User: The target is an IclR family transcriptional regulator from Desulfobacter hydrogenophilus.

Target sequence: MAIIRFLSEQRQPVPGVEVARAVSIPSGTAMCHLVTLEDDRMVRRVGEHWELGDGMAILWARRKSQIESGIDRMKTNLSDIGA

Starting nanobody, numbered sequentially like the target: QVQLQESGGGLVQAGGSLRLSCAASGRTSSIRAMGWFRQAPGKEREFVATIGWRGGSTYYTDSVKGRFTISRDNAKNTVYLQMNSLKPDDTAVYYCAAFRLYFDDNGNLVLEEYWGQGTQVTVSS

Co-folded model of the target and the binder:
């Protein structure tokens, strides 16, 4: 997702027109994409500017927990076999 | 996929009002925003308004602020555009748009756009 990648590279919130320019889409389309992402907490609005939201961190934490649970189950299975 | 059906366009005198509707059907559970664009003869399609589907955040182009109101009815998968104080410059084909957001089978975040066929709004002097 180009908008997410662009915002991840910025040190501060950026205006929607800068997002549109960076991903080479019309400003109105960029606004709709930003609202779409905002609705799922992937970005958040700061005044007239945009930055990454906490949705990506939440999804990463869930994925990490799923992986860790799988590793623990594999370790238990190996212990039961006596490996 | 998502199918969009606009309604409510027509002919109205300057100063009048119209309410556009757009009903979404199909794979609607991942819709995260809907909106309206318009295209006047000889001009490029321009953004009018958008609304976040669950959060309800609204954004408008400057020329319609204070005159147009976007709203939604999540139960009907329908977005509305209330257009008041209409001007001849508002004459255009109005297109509904819907935006889906989901993770594909590879775990990539995907944003898809869907468009209606448009409804004509004509504002006479």
């Amino acid at each position: 997702m180009a908008i997410i990648r662009f915002l991840s590279e910025q040190r501060q919130p950026v205006p929607g027109v800068e997002v549109a320019r960076a991903v080479s889409i019309p400003s109105g389309t960029a606004m709709c994409h930003l609202v779409t992402l905002e609705d799922d907490r992937m970005v958040r609005r700061v005044g007239e500017h945009w930055e990454l939201g906490d949705g990506m961190a939440i999804l990463w934490a869930r994925r990490k927990s799923q992986i860790e649970s799988g590793i623990d189950r594999m370790k238990t299975n190996l212990s039961d076999i006596g490996a | 996929q998502v199918q969009l059906q606009e309604s409510g366009g027509g002919l109205v005198q300057a100063g009048g009002s119209l309410r556009l509707s757009c009903a979404a059907s199909g794979r609607t559970s991942s819709i995260r925003a809907m909106g309206w664009f318009r295209q006047a003869p000889g001009k490029e399609r321009e953004f009018v308004a958008t609304i976040g589907w669950r959060g309800g955040s609204t954004y408008y182009t400057d020329s319609v602020k204070g005159r147009f109101t976007i709203s939604r009815d999540n139960a009907k998968n329908t977005v509305y555009l209330q257009m008041n104080s209409l001007k001849p410059d508002d004459t255009a084909v109005y297109y509904c748009a819907a935006f889906r957001l989901y993770f594909d089978d590879n775990g990539n975040l995907v944003l898809e756009e869907y468009w209606g066929q448009g409804t004509q709004v004509t504002v006479s002097s």

All structures and binding effects here are computed predictions, not measurements.

The first step is Y59→D in the binder's CDR2. Y59 rests against target M31, V35, R45 and W50 and hydrogen-bonds to E38. Should the variant bind worse?

Advisor: Yes, far worse in the prediction, so the starting design remains the template for further swaps. No reliable binding arrangement emerges. Aspartate probably covers too little of this partly hydrophobic patch and brings negative charge near target E38.

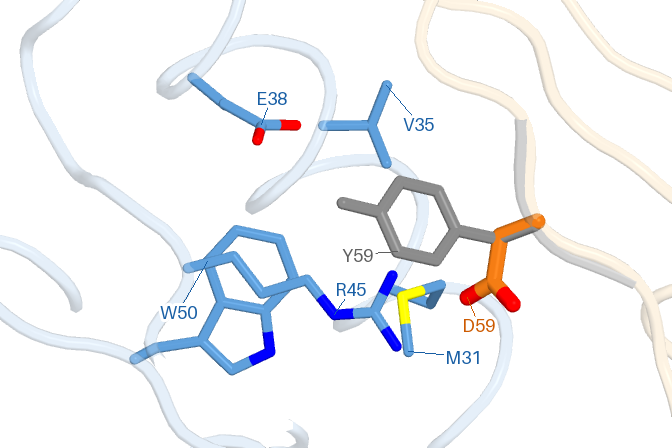
Y59→D overlaid on the earlier pose near M31, V35, E38, R45 and W50, with the old side chain gray, the new orange and target residues blue. The close-ups each come from a single predicted structure, whose polar contacts are dashed; the description keeps to bonds found in a majority of the models.

User: Binder G52 grazes target V35 and D39, while F99 in CDR3 lies against the helical residues C32, H33 and T36. With G52→Y and F99→M, would the complex be more or less stable?

Advisor: Much less stable, by prediction, and both are dropped. The placement becomes uncertain. Tyrosine may crowd the helix, or methionine may replace the flat ring poorly; this step cannot separate them.

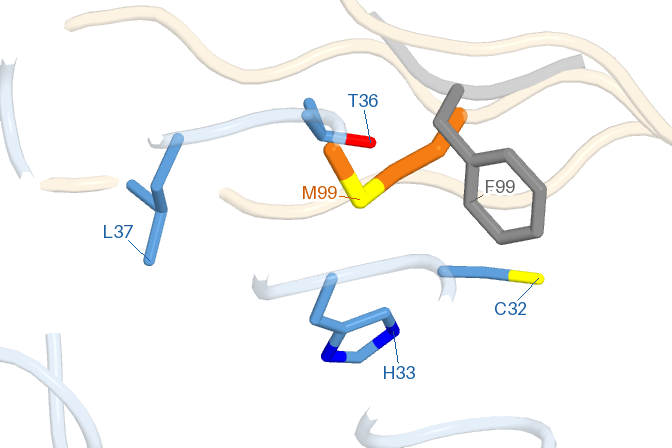
F99→M overlaid on the earlier pose, with target C32, H33, T36 and L37.

User: Back at the binder tyrosine spanning target M31, V35, R45 and W50, is Y59→T predicted to bind more strongly?

Advisor: No, it appears to bind far more weakly, and Y59 stays. Again there is no dependable pose. Threonine is uncharged, which suggests that losing the ring's reach and surface is costly in itself.

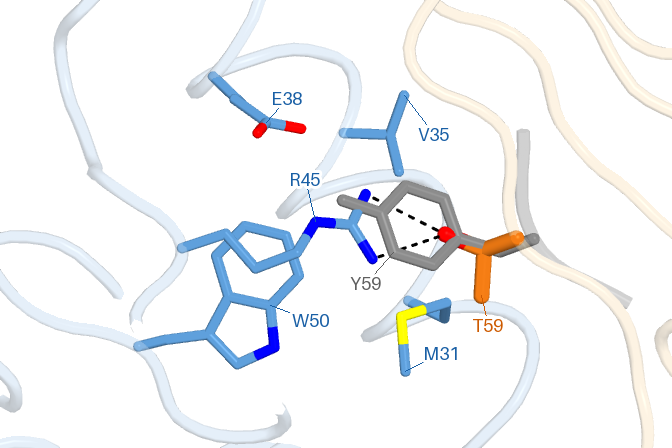
Y59→T with target M31, V35, E38, R45 and W50.

User: Binder G55 hydrogen-bonds through its backbone to target D39, and N106 in CDR3 has no consistent target contact. Do G55→N and N106→Y sacrifice binding strength?

Advisor: No, predicted strength improves, and both enter the template. N55 keeps the backbone bond and also nestles against D39, while Y106 still makes no lasting contact. A small polar side chain plausibly suits that acidic spot, but neither swap can be credited alone.

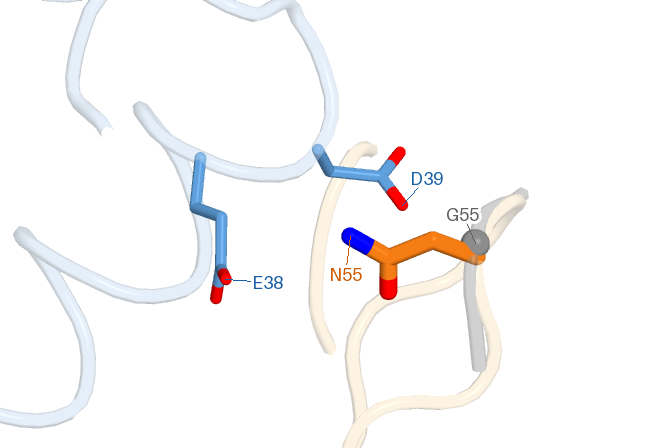
G55→N with target E38 and D39.

User: Now N55→Y replaces the binder asparagine lying against target D39. Should that bind worse than the template?

Advisor: Yes, it is expected to bind worse, so N55 stays. The backbone bond survives, but the packing against D39 disappears. The bulky ring probably cannot tuck in where asparagine does.

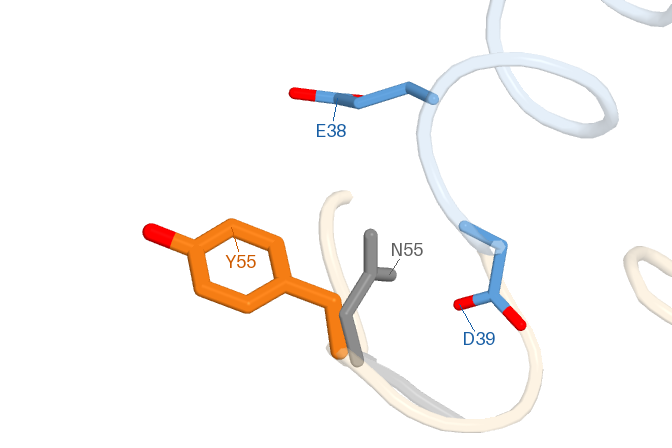
N55→Y with target E38 and D39.

User: Binder R32 in CDR1 touches target T36, D39 and D40 and forms a salt bridge with D40; N55 bonds to D39. Would R32→Q with N55→R make the complex more or less stable?

Advisor: Far less stable, as modelled, and neither is kept. The binder finds no convincing position. Glutamine removes the charge facing D40, and arginine at 55 evidently does not compensate and may do harm itself.

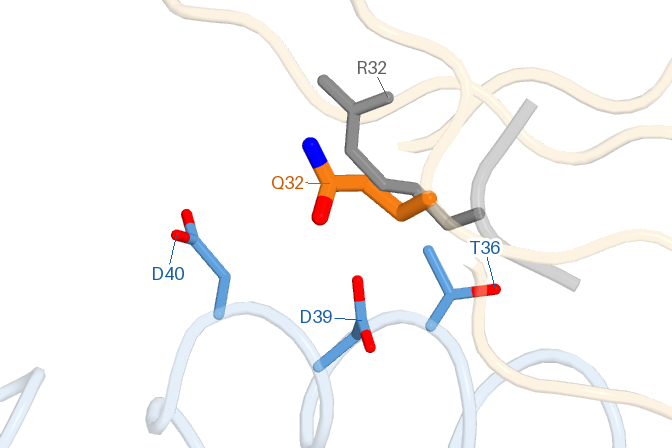
R32→Q with target T36, D39 and D40.

User: Binder L101 in CDR3 leans on target L37 and D40. Is L101→D predicted to bind more strongly?

Advisor: No, it appears much weaker and is discarded. D101 meets target T36 and D40, placing two negative charges close together. Binder L109 picks up target I4 and L37, and L111 also reaches L37, but repulsion and the missing leucine likely outweigh those gains.

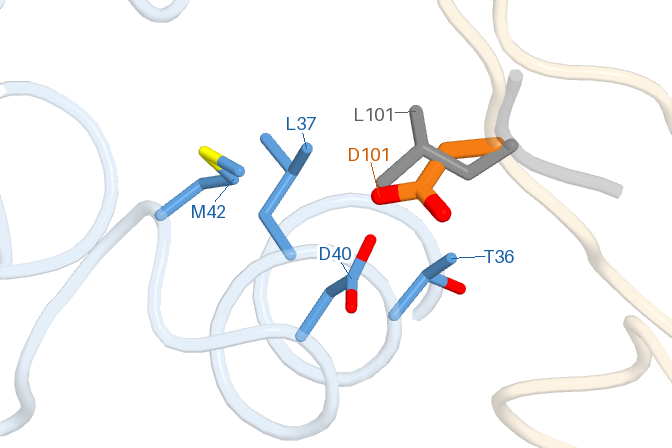
L101→D with target T36, L37, D40 and M42.

User: Does F99→T alone, replacing the binder ring over target C32, H33 and T36, sacrifice binding strength?

Advisor: Yes, a great deal in the prediction, so F99 remains. T99 touches and hydrogen-bonds to T36 but leaves C32 and H33. Binder T58 gains a backbone bond to target R45, while R32 loses its packing on D40, and Y59 loses V35 and a hydrogen bond to R45. The ring seems to seat the wider interface.

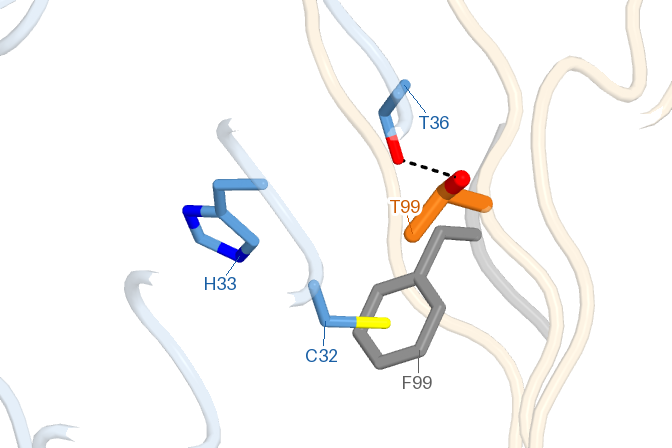
F99→T with target C32, H33 and T36.

User: Binder R54 in CDR2 forms salt bridges with target D39 and D40, besides packing against and hydrogen-bonding to D39. Should R54→H bind worse than the template?

Advisor: Yes, the prediction is far worse, and the template stands. H54 still touches and hydrogen-bonds to D39, but the salt bridges vanish and the binder shifts. Histidine, shorter and mostly neutral, is probably a poor partner for neighboring aspartates.

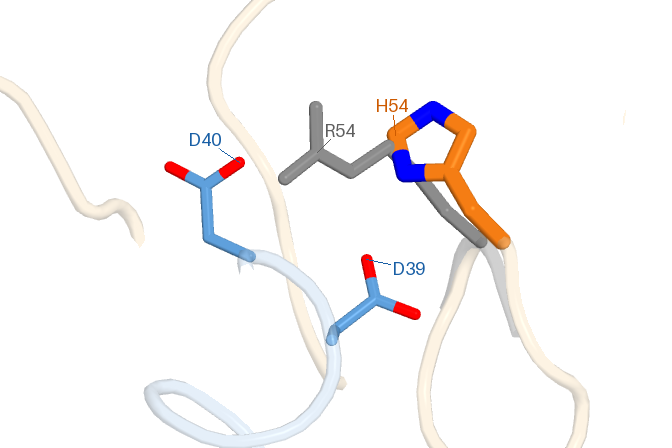
R54→H with target D39 and D40.

User: Binder F99 covers target C32, H33 and T36, and L109 only brushes M1, I4, L37 and M42. With F99→I and L109→F, is the complex more or less stable?

Advisor: It is computed to be much less stable, so both are set aside. No trustworthy pose results. Branched isoleucine may lack the ring's broad face despite being hydrophobic, though the larger residue at 109 could also interfere.

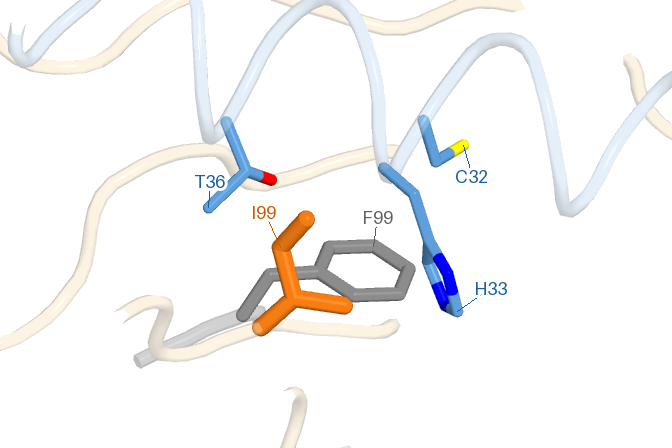
F99→I overlaid on the earlier pose, with target C32, H33 and T36.

User: Next come R32→K, at the binder's salt bridge to target D40, and F99→N, over target C32, H33 and T36. Is this variant predicted to bind more strongly?

Advisor: No, it appears far weaker, and neither carries forward. Its docking is unresolved. Lysine keeps the charge, so a small polar residue at 99 is the likelier problem, as threonine suggests, but both may contribute.

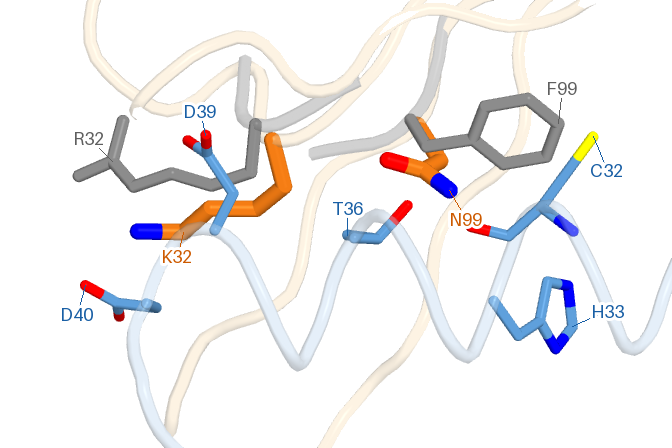
R32→K and F99→N overlaid on the earlier pose, with target C32, H33, T36, D39 and D40.

User: Binder R32 pairs with target D40, and N55 sits against D39. Do R32→F and N55→I sacrifice binding strength?

Advisor: Yes, predicted strength falls sharply, and the template is unchanged. The models give no credible arrangement. Hydrophobic side chains would face acidic groups without offering charge or side-chain hydrogen bonds, a plausible mismatch at either position.

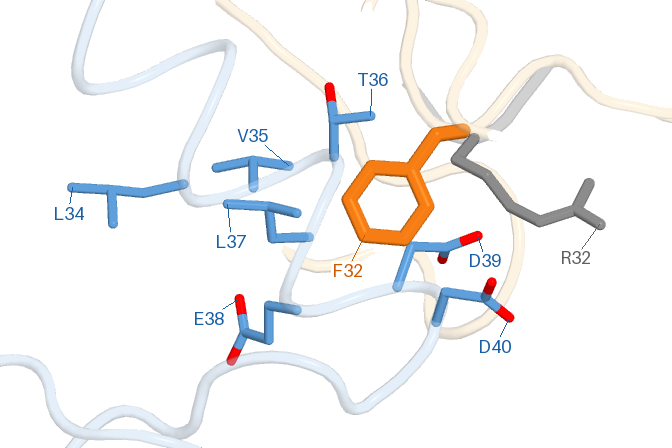
R32→F with target L34 through D40.

User: What about R32→K alone, where the binder arginine contacts target T36, D39 and D40? Should it bind worse?

Advisor: Yes, it is predicted to bind worse, so R32 stays. K32 keeps those contacts, including the D40 salt bridge, but binder R54 loses its salt bridges to D39 and D40. Arginine's shape at 32 may help organize the whole charged cluster.

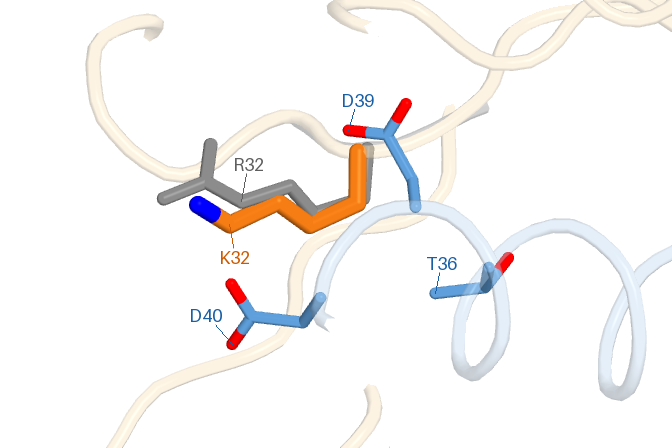
R32→K with target T36, D39 and D40.

User: Binder R54 bridges target D39 and D40. In this template, Y59 lies against M31, V35, R45 and W50 and hydrogen-bonds to R45. Would R54→F with Y59→T leave the complex more or less stable?

Advisor: Far less stable, the models indicate, and both are dropped. F54 keeps its backbone bond and packing with D39 but has no salt bridges. T59 retains only M31 and the R45 bond. Binder S57 gains a bond to target R45, while T50 loses C32. Lost charge pairing and reduced coverage probably both matter.

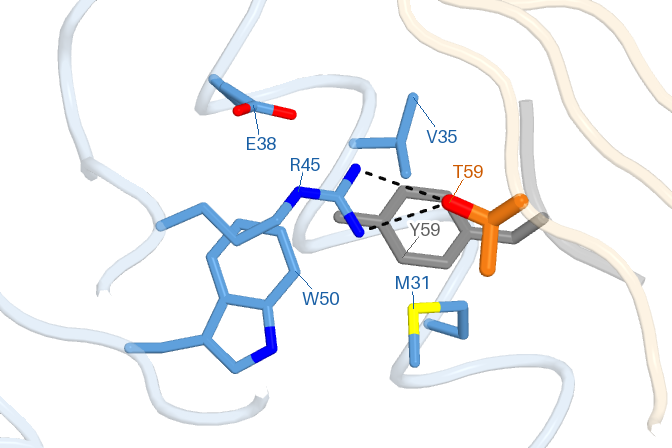
Y59→T with target M31, V35, E38, R45 and W50.

User: Binder S57 in CDR2 only skims target V35, E38 and R45. Is S57→R predicted to bind more strongly?

Advisor: Yes, it appears to bind more strongly and becomes the template. R57 forms a salt bridge with target E38, although binder Y59 gives up its hydrogen bond to R45. The long, positive side chain likely helps by reaching an acid that serine hardly engages.

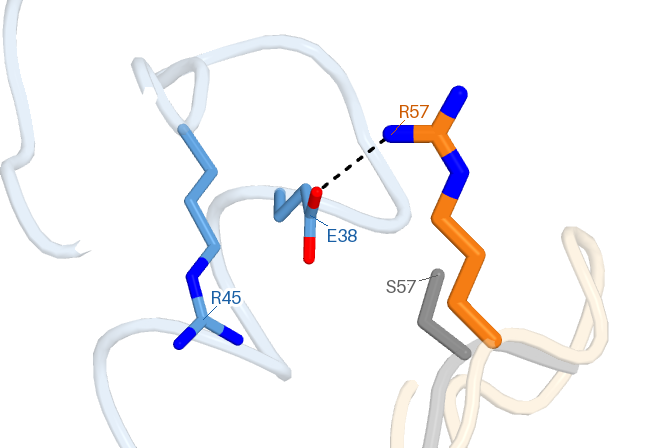
S57→R with target E38 and R45.

User: Binder R32 rests on target T36 and D39 and pairs with D40, while G52 lightly touches V35 and D39. Do R32→Q and G52→N sacrifice binding strength?

Advisor: Yes, the predicted loss is large, and neither is retained. No well-defined complex emerges. Glutamine cannot form the salt bridge, and there may be little room for a side chain at 52, but their effects are not separated.

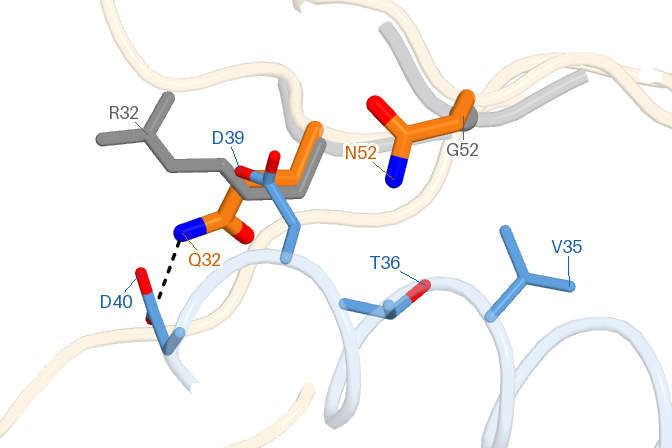
R32→Q and G52→N with target V35, T36, D39 and D40.

User: Binder Y59 now touches target M31, V35 and R45 and hydrogen-bonds to E38; L101 touches L37 and D40. Should Y59→V with L101→I bind worse than the template?

Advisor: Yes, worse by prediction, so both are left out. V59 keeps M31 and V35 but loses R45 and E38, and I101 only grazes T36 and D40. Binder T58 gains a backbone bond to target R45. The swaps preserve hydrophobic character, but either may give up useful reach.

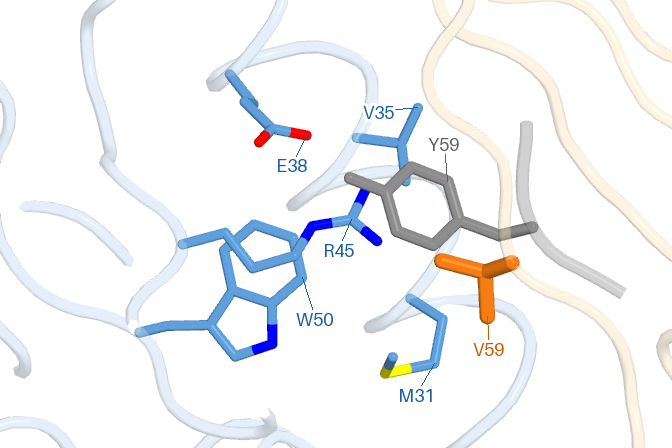
Y59→V with target M31, V35, E38, R45 and W50.

User: Which design is best overall, and what does this target want from a binder?

Advisor: The design carrying G55→N, S57→R and N106→Y is best. It is predicted to bind far better than the start, with moderate confidence in its interface.

Final sequence: QVQLQESGGGLVQAGGSLRLSCAASGRTSSIRAMGWFRQAPGKEREFVATIGWRNGRTYYTDSVKGRFTISRDNAKNTVYLQMNSLKPDDTAVYYCAAFRLYFDDYGNLVLEEYWGQGTQVTVSS

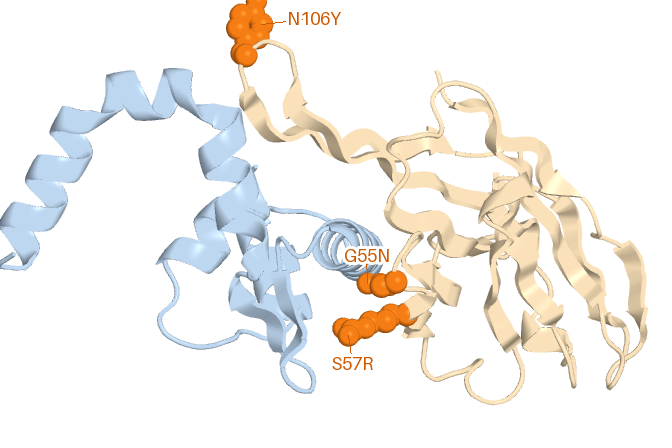
The whole final complex, with the target pale blue, the binder pale orange and side chains that differ from the start as orange spheres.

The predictions favor arginines facing the target's acidic helical stretch: binder R32 at D40, R54 at D39 and D40, and R57 at E38. Compact, polar N55 suits D39, while any contribution from Y106 is unexplained.

Alongside these, they favor aromatic and hydrophobic coverage: binder F99 over target C32, H33 and T36, Y59 across M31, V35 and R45, and L101 against L37. Binder framework residues F37 and F47 also cover target G28 and C32, though no step tests them.

The models argue against acidic residues at binder positions 59 and 101, smaller side chains at 59 and 99, tyrosine at 55, and replacing R32 or R54, even with lysine at 32. Keeping G52 is prudent, although it is only ever changed alongside another swap.